# Shaping a nanobody against an insect fatty-acid binding protein

The target is a lipocalin/cytosolic fatty-acid binding domain-containing protein from the insect group Neoptera, possibly just one domain of it.

Target sequence: MASLVGNYQHERNENLDEYFKAVGVPYIPRKMMGMTSPRLEIQKNDEEDKWTIRTITMMRTSELVFKIGEEFEETMASGVVLKNVASLEEDGSLVIHSTAQDDTKVTRKYELKEDQIILTMTHEQSGQVAKRYFKKIP

Starting nanobody: EVQLVESGGGLVQPGGSLTLSCAASGFNQPILVMAWYRQAPGKKRELVAGVFINGSAFYMDSVKGRFTISRDNAKNSVYLQMNSLRAEDTAVYYCAAFTDIYPFTIYWGQGTLVTVSS

Co-folded model of the target and the binder:
């Protein structure tokens, strides 16, 4: 089974602005997201059975640390706190299901295809879907 | 501590030009976006234009082609060149600074009045 563990460089987006608009992200923060070209690091600590997804920009590094099946919190750009649960699909894809206090529901799916991670983000209530494309680097 | 100081407002005739300036001080981290908002009497404050730390600029449709935003990162300053001014551009113009996506905090200046009147 192909592994998501590695380092990746953002290359492009699809529909990112419309996705964030549907989620309720204000204009400037969503434009800021579209202007960034983050590096993505995915690690798994087998000893602690923990995943780490690190997003690195020239300004800051953000980090998600979690175990499959266990709820964890994340604070979004808008200040909204998400309750997250991650799962692994049969093909090795990592899916994070997220719920905000206002019942906003989003899904983030990390798929490995050849030398790329495709991050698919879905706003469940509106059906808006965005994608971010990351190429594997050394 | 954190301070945004606008200048350059005034009275101008329709079709005229003004340059607004805003100097930021007291910030302990880079300002990711500097922007101008405006508020006309009885209306909500609205975004006019902004510029990212990398120099990329964006404009609302109502001012595109007439206004130009720029920044000087060394001075933590932002400028709004306003050309072809119209009566509907009359407003108090506010400088805004954004240092983070989380928490999303807007730092505001005190405002500078622009009046476009014949």
């Amino acid at each position: 089974m192909a592994s998501l563990v590695g380092n990746y460089q953002h290359e492009r987006n699809e529909n990112l602005d419309e996705y964030f608009k549907a989620v309720g992200v204000p204009y400037i923060p969503r434009k800021m997201m579209g202007m960034t070209s983050p590096r993505l690091e995915i690690q798994k600590n087998d000893e602690e059975d923990k995943w780490t997804i690190r997003t690195i920009t020239m300004m800051r590094t953000s980090e998600l640390v979690f175990k499959i099946g266990e709820e964890f919190e994340e604070t979004m750009a808008s200040g909204v706190v998400l309750k997250n649960v991650a799962s692994l699909e049969e093909d090795g894809s990592l899916v994070i299901h997220s719920t905000a206090q206002d019942d906003t529901k989003v899904t983030r799916k990390y798929e490995l295809k050849e030398d790329q991670i495709i991050l698919t983000m879905t706003h469940e209530q509106s059906g808006q879907v965005a994608k971010r494309y990351f190429k594997k680097i050394p | 501590e954190v301070q945004l100081v606008e200048s350059g407002g005034g009275l101008v005739q329709p079709g005229g030009s003004l340059t607004l300036s805003c100097a930021a001080s007291g910030f302990n981290q880079p300002i990711l976006v500097m922007a101008w908002y405006r508020q006309a009497p009885g209306k909500k404050r609205e975004l006019v234009a902004g510029v990212f730390i990398n120099g990329s600029a964006f404009y609302m449709d109502s001012v595109k082609g007439r206004f130009t935003i720029s920044r000087d990162n060394a001075k933590n300053s932002v400028y709004l060149q306003m050309n072809s001014l119209r009566a509907e551009d009359t407003a108090v113009y506010y400088c805004a600074a954004f240092t983070d996506i989380y928490p999303f905090t807007i730092y505001w200046g005190q405002g500078t009045l622009v009046t476009v009147s014949s």

The site on the target combines helix residues Tyr27, Ile28, Pro29, Lys31, Met32, Met33 and Met35 with loop residues Val25, Pro26, Met59, Arg60, Ala77 and Ser78. Numbering runs sequentially along each chain, without an antibody scheme.

All structures and binding outcomes here come from computation, not measurement. Each step mutates the best design so far, called the parent.

## Step 1: I101L

What happens when Ile101, in the binder's CDR3 loop, becomes its isomer leucine?

Prediction: Predicted binding is essentially unchanged. Neither version can be placed reliably on the target, so there are no contacts to compare. The starting design remains the parent.

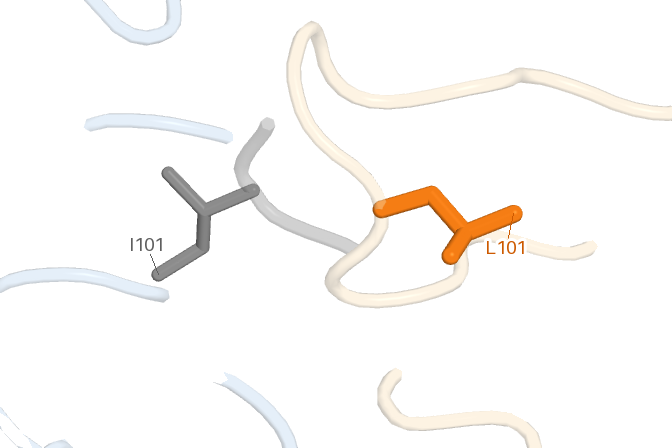
I101L, with the old side chain gray and the new one orange; target residues, blue in close-ups, are too distant to appear here. Each close-up shows one of several predicted models, with close polar atoms joined by dashes; only those that persist from model to model count as bonds in the text.

## Step 2: F104Y

Does a hydroxyl on the ring of CDR3's Phe104 make a difference?

Prediction: The variant scores about level with the parent. Tyr104 rests against target Pro29, but this contact brings no clear advantage, and the mutation is left behind.

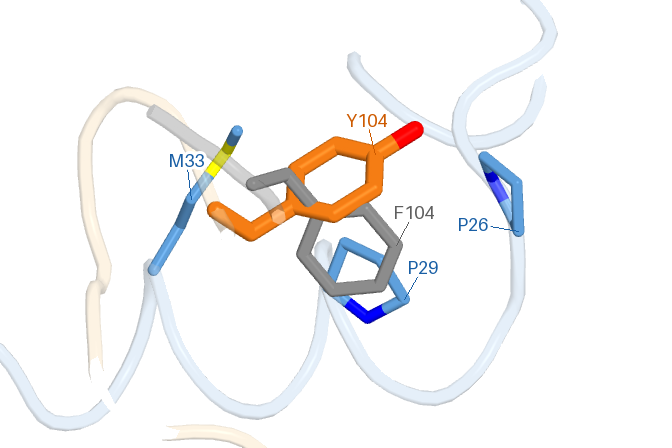
F104Y near target Pro26, Pro29 and Met33, with the old binder overlaid on the new pose.

## Step 3: Q29F

What if polar Gln29 in CDR1 becomes phenylalanine?

Prediction: Predicted affinity rises. Where the parent has no dependable placement, the variant settles with Phe29 against target Met59. Aromatic rings pair well with methionine's flexible, sulfur-bearing side chain, which may help anchor the loop. Q29F is carried forward.

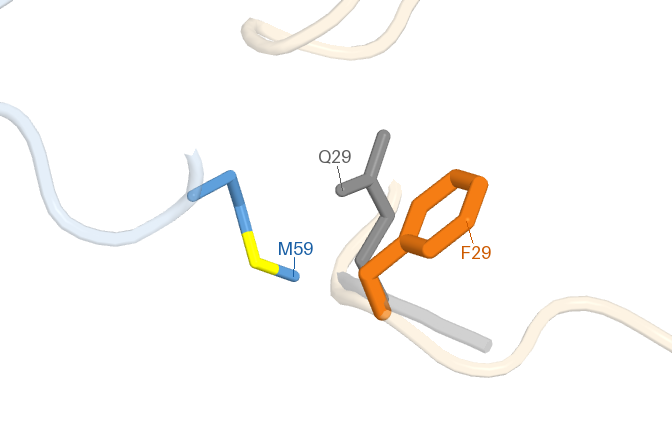
Q29F beside target Met59, with the old binder overlaid on the new pose.

## Step 4: V33I

How does the interface respond to one more carbon at CDR1's Val33?

Prediction: The mutation is computed to be unfavorable. Val33 sits against target Ile28 and Met32, whereas the isoleucine variant has no well-defined binding mode. Valine probably fills the available space already, and it stays.

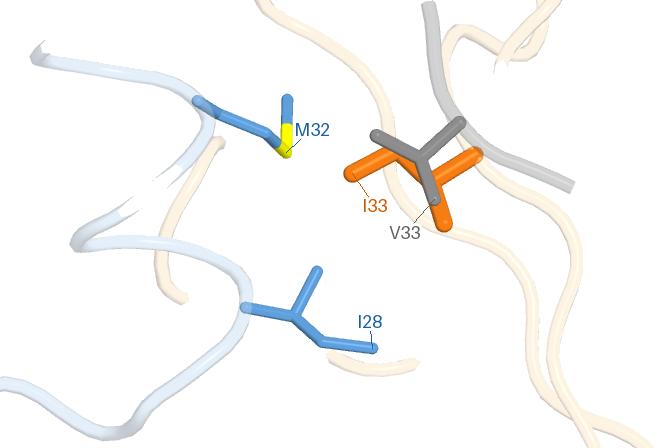
V33I with target Ile28 and Met32.

## Step 5: I101D

What does a negative charge do at binder position 101?

Prediction: Predicted affinity decreases. Ile101 lies against target Met59, and with aspartate the binder's placement becomes uncertain. A likely cost is that a short carboxylate must shed water beside a nonpolar partner. The parent keeps isoleucine.

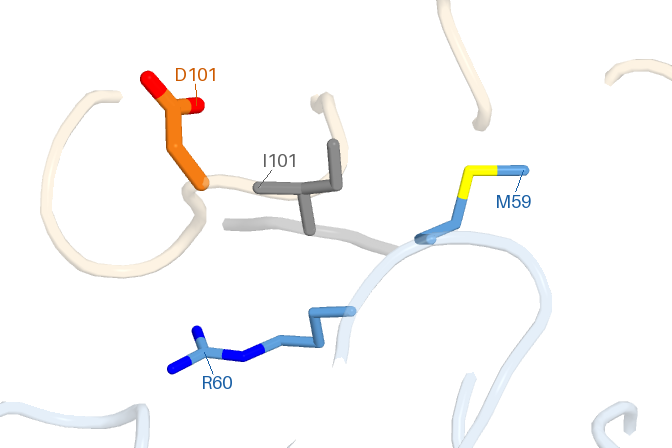
I101D with target Met59 and Arg60.

## Step 6: F52Y

And if Phe52, in CDR2, receives a hydroxyl?

Prediction: Predicted affinity falls sharply. Phe52 leans on target Lys31 and Met35, while the tyrosine variant yields no trustworthy complex. The hydroxyl may lack room or a hydrogen-bond partner there. Phenylalanine stays.

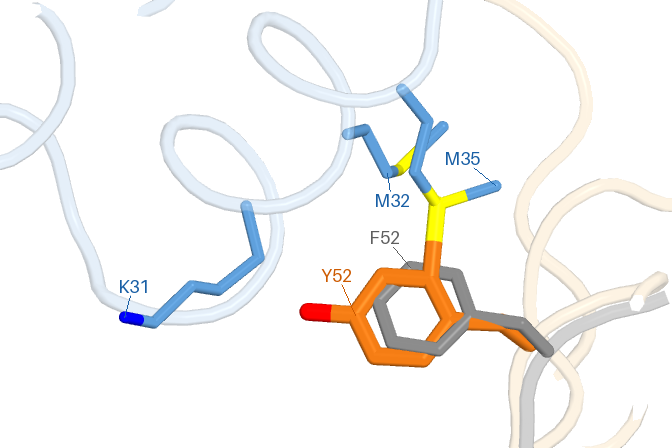
F52Y with target Lys31, Met32 and Met35.

## Step 7: F98Y, I101L and I106E

How does CDR3 fare with a new hydroxyl, a shifted branch and an added acid?

Prediction: This variant scores below the parent and is dropped. In the parent, Phe98 meets target Ile28 and Met32, Ile101 meets target Met59, and Ile106 has no lasting partner. The variant cannot be positioned with confidence. I101L was neutral earlier, though in a poorly placed binder, so blame cannot be assigned.

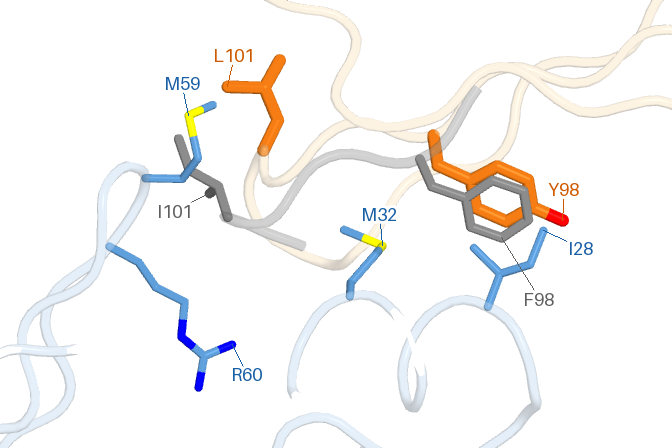
F98Y and I101L with target Ile28, Met32, Met59 and Arg60.

## Step 8: P30A, F58W and F104D

What follows from one mutation in each CDR?

Prediction: Predicted binding is greatly reduced, and the parent stands. Binder Pro30 originally touches target Met58 and Met59, Phe58 covers target Tyr27 and Ile28, and Phe104 nestles among target Val25, Pro29, Met33, Ala77 and Ser78. No reliable arrangement survives. A looser CDR1, a bulkier ring or a charge in a nonpolar patch could each contribute.

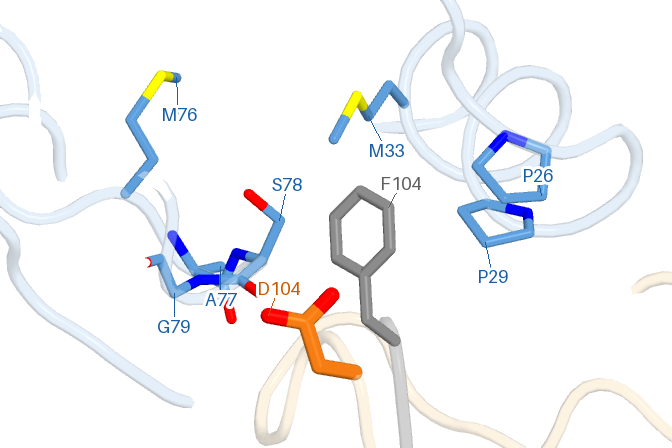
F104D overlaid on the parent's pose, near target residues including Pro29, Met33, Ala77 and Ser78.

## Step 9: F104V

Suppose binder Phe104 shrinks to valine but stays hydrophobic: what then?

Prediction: Predicted affinity holds about steady. Val104 retains only target Pro29 from the ring's partners, while binder Tyr102 picks up target Arg60. The new contact may compensate, or the ring may matter less than its reach suggests. The parent keeps Phe104.

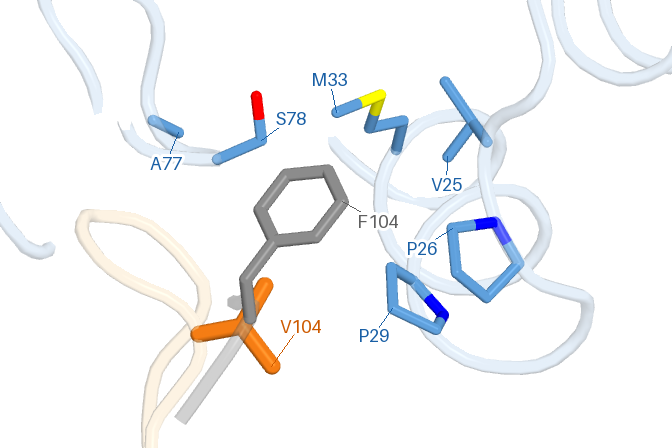
F104V with target Val25, Pro26, Pro29, Met33, Ala77 and Ser78.

## Step 10: F52I, I101Y and P103G

What if CDR2 gives up a ring while CDR3 takes on a ring and a glycine?

Prediction: The combination is computed to be roughly neutral and is not kept. The binder shifts. Its residue 52 trades target Lys31 for Met32 while keeping Met35, its residue 101 leaves target Met59 for Met32, Met33 and Arg60, and its residue 103 leaves target Ala77 to graze Pro29.

Elsewhere, binder Leu32 and Ile53 replace Phe29 on target Met59, and binder Asn54 hydrogen-bonds to the target backbone at Met35. Binder Phe98 and Phe104 lose target Met32 and Pro29, respectively. Gains and losses appear to cancel.

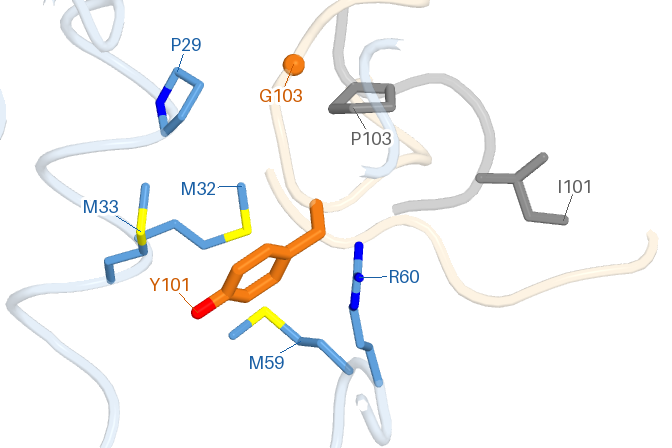
I101Y and P103G near target Pro29, Met32, Met33, Met59 and Arg60, with the old binder overlaid on the new pose.

## Step 11: L32Q, F98Y and D100E

How do an amide in CDR1 and a hydroxyl and longer acid in CDR3 combine?

Prediction: The variant scores far above the parent. Binder Gln32 keeps leucine's contact with target Met32, and Glu100 keeps aspartate's with target Met59. Tyr98 holds target Ile28 and Met32 and adds Pro29. Broader coverage of the helix may help, but this small change hardly explains so large a gain, and no single mutation can claim it. All three are carried forward.

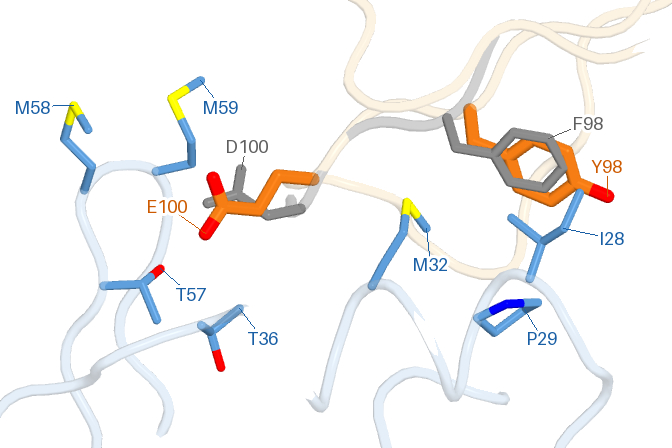
F98Y and D100E with target residues including Ile28, Pro29, Met32 and Met59.

## Step 12: E100D

Does it matter if binder Glu100 alone returns to aspartate?

Prediction: Predicted binding is about unchanged. Glu100 presses on target Met59, whereas Asp100 only brushes target Met32 and Met59, and binder Phe52 loses target Lys31 and Met32. The previous gain therefore probably comes from L32Q, F98Y or both. The parent retains Glu100.

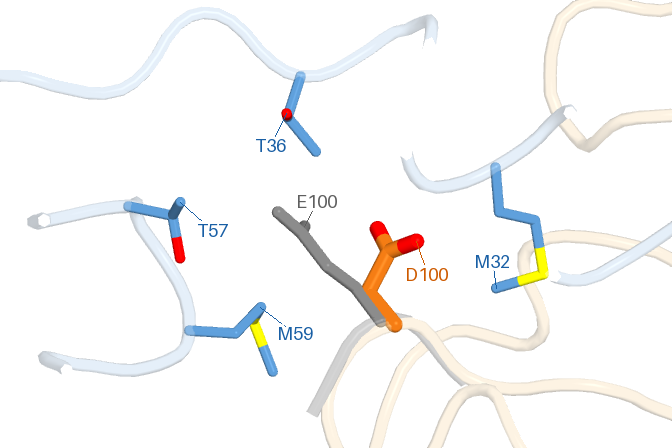
E100D with target Met32, Thr36, Thr57 and Met59.

## Step 13: F29I, N54E and F58P

What comes of isoleucine in CDR1 with glutamate and proline in CDR2?

Prediction: Predicted affinity decreases steeply, so none is kept. In the parent, Phe29 engages target Met59, Asn54 skims target Met35, and Phe58 lies over target Tyr27 and Ile28. The variant finds no convincing position. Losing two contacting rings is a plausible cause, and proline may also distort the backbone.

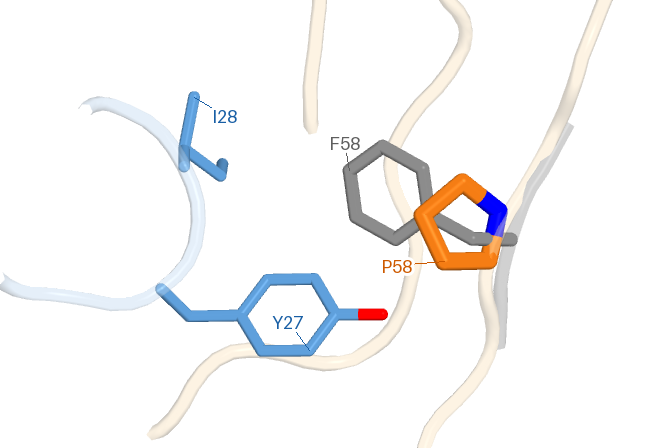
F58P overlaid on the parent's pose, beside target Tyr27 and Ile28.

## Step 14: N54R, Y98E and F104D

How does the site receive three newly charged binder side chains?

Prediction: The set is computed to be unfavorable, and the binder adopts a different pose. Its residue 54 moves from grazing target Met35 to grazing Ser78 and Gly79. Glu98 gives up tyrosine's packing on target Ile28, Pro29 and Met32, instead touching Pro26 and Tyr27 and hydrogen-bonding to the backbone of Tyr27 and Ile28.

Binder Asp104 leaves phenylalanine's largely nonpolar patch, contacts target Tyr27 and forms salt bridges with target Lys21 and Arg30. These polar bonds apparently fail to repay the lost packing, and the parent stands.

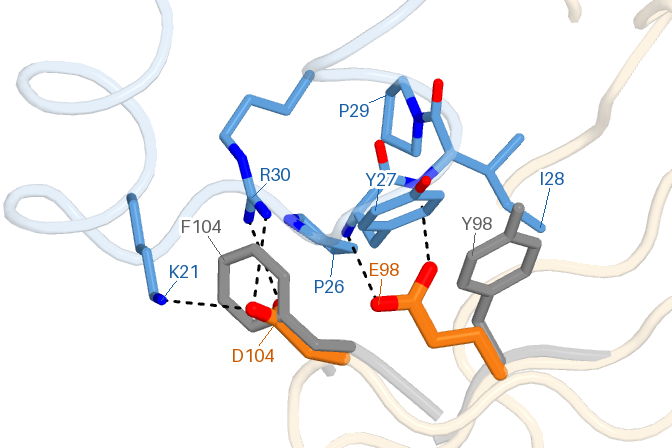
F104D and Y98E near target residues including Lys21, Tyr27, Ile28 and Arg30, with the old binder overlaid on the new pose.

## Step 15: A35I

What happens when small Ala35 in CDR1 grows into isoleucine?

Prediction: The variant scores far below the parent. Ala35 only just reaches target Ile28, and with isoleucine the complex is no longer well defined. A light contact need not mean spare room: the branched chain may crowd the target or the binder's own residues. Alanine stays.

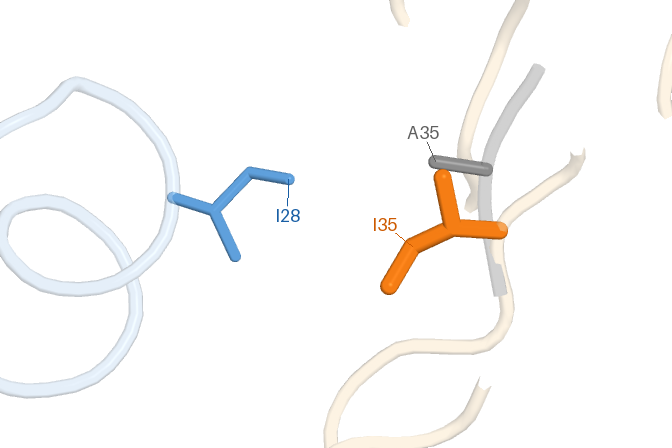
A35I beside target Ile28.

## Step 16: Y102N

What if CDR3's Tyr102 exchanges its ring for a small amide?

Prediction: Predicted binding is improved. Tyr102 has no consistent partner, but Asn102 sits against target Ala77 and hydrogen-bonds to its backbone. Binder Pro103 gains target Pro29 and Met32, although Phe52 loses target Lys31 and Met32. The shorter side chain seems to seat CDR3 more closely. Y102N joins the parent.

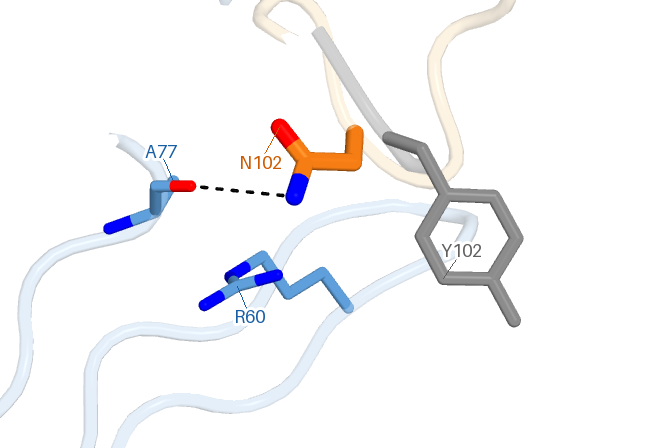
Y102N with target Arg60 and Ala77.

## Step 17: F52N, Y98L and E100I

What results from making binder position 52 polar and positions 98 and 100 aliphatic?

Prediction: Predicted affinity falls a long way, and the variant is dropped. The parent sets Phe52 on target Met35, Tyr98 on target Ile28, Pro29 and Met32, and Glu100 on target Met59. The variant has no secure placement. Removing two rings from the helix face may be responsible, though the mutations are not separated.

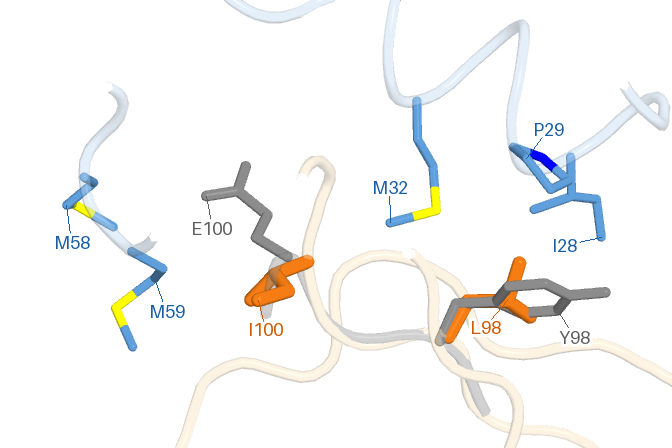
Y98L and E100I overlaid on the parent's pose, with target Ile28, Pro29, Met32, Met58 and Met59.

## Step 18: F58V, E100G and F104D

How does the binder fare with smaller residues at these CDR2 and CDR3 positions?

Prediction: The combination is computed to be strongly unfavorable and is not kept. Beforehand, binder Phe58 covers target Tyr27 and Ile28, Glu100 meets target Met59, and Phe104 spans the target helix and neighboring loops. Afterward, no orientation is reliable. Lost packing, glycine's flexibility and aspartate's charge are all possible causes.

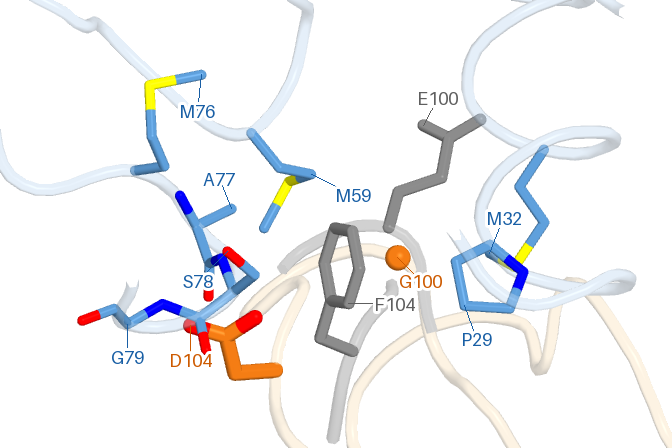
F104D and E100G overlaid on the parent's pose, near target residues including Pro29, Met32, Met59 and Ala77.

## The resulting design

The best design comes from step 16. It carries Q29F, L32Q, F98Y, D100E and Y102N, scores far above the start, and has a confidently predicted interface.

Final sequence: EVQLVESGGGLVQPGGSLTLSCAASGFNFPIQVMAWYRQAPGKKRELVAGVFINGSAFYMDSVKGRFTISRDNAKNSVYLQMNSLRAEDTAVYYCAAYTEINPFTIYWGQGTLVTVSS

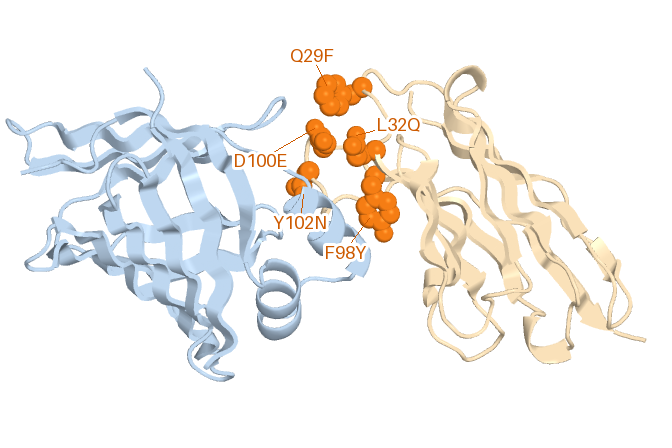
The whole final complex, with the target pale blue, the binder pale orange and side chains that differ from the start as orange spheres.

## What does this target want from a binder?

The predictions favor closely fitted, mostly nonpolar coverage of the target's methionine-rich helix. Binder Val33, Tyr98 and Pro103, joined by Gln32, gather around target Ile28, Pro29 and Met32, with Gln32 and Tyr98 supported only as a pair. Binder Phe52 covers target Met35, while Phe58 and framework residues Leu47 and Met60 meet target Tyr27.

At the loops, they favor an aromatic residue at binder position 29 against target Met59, accompanied by hydrophobic Ile101 and either acid at position 100. Asparagine at binder position 102 suits the backbone of target Ala77. Binder position 104 accepts hydrophobic side chains as different as phenylalanine and valine.

The predictions disfavor extra bulk at binder positions 33 and 35, tyrosine at 52 and aspartate at 101. Every variant with aspartate at 104, a replacement for Phe58 or no ring at 98 also scores below its parent, although those mutations always come with others. Overall, the computed preference is to preserve the nonpolar packing and add polar bonds alongside it.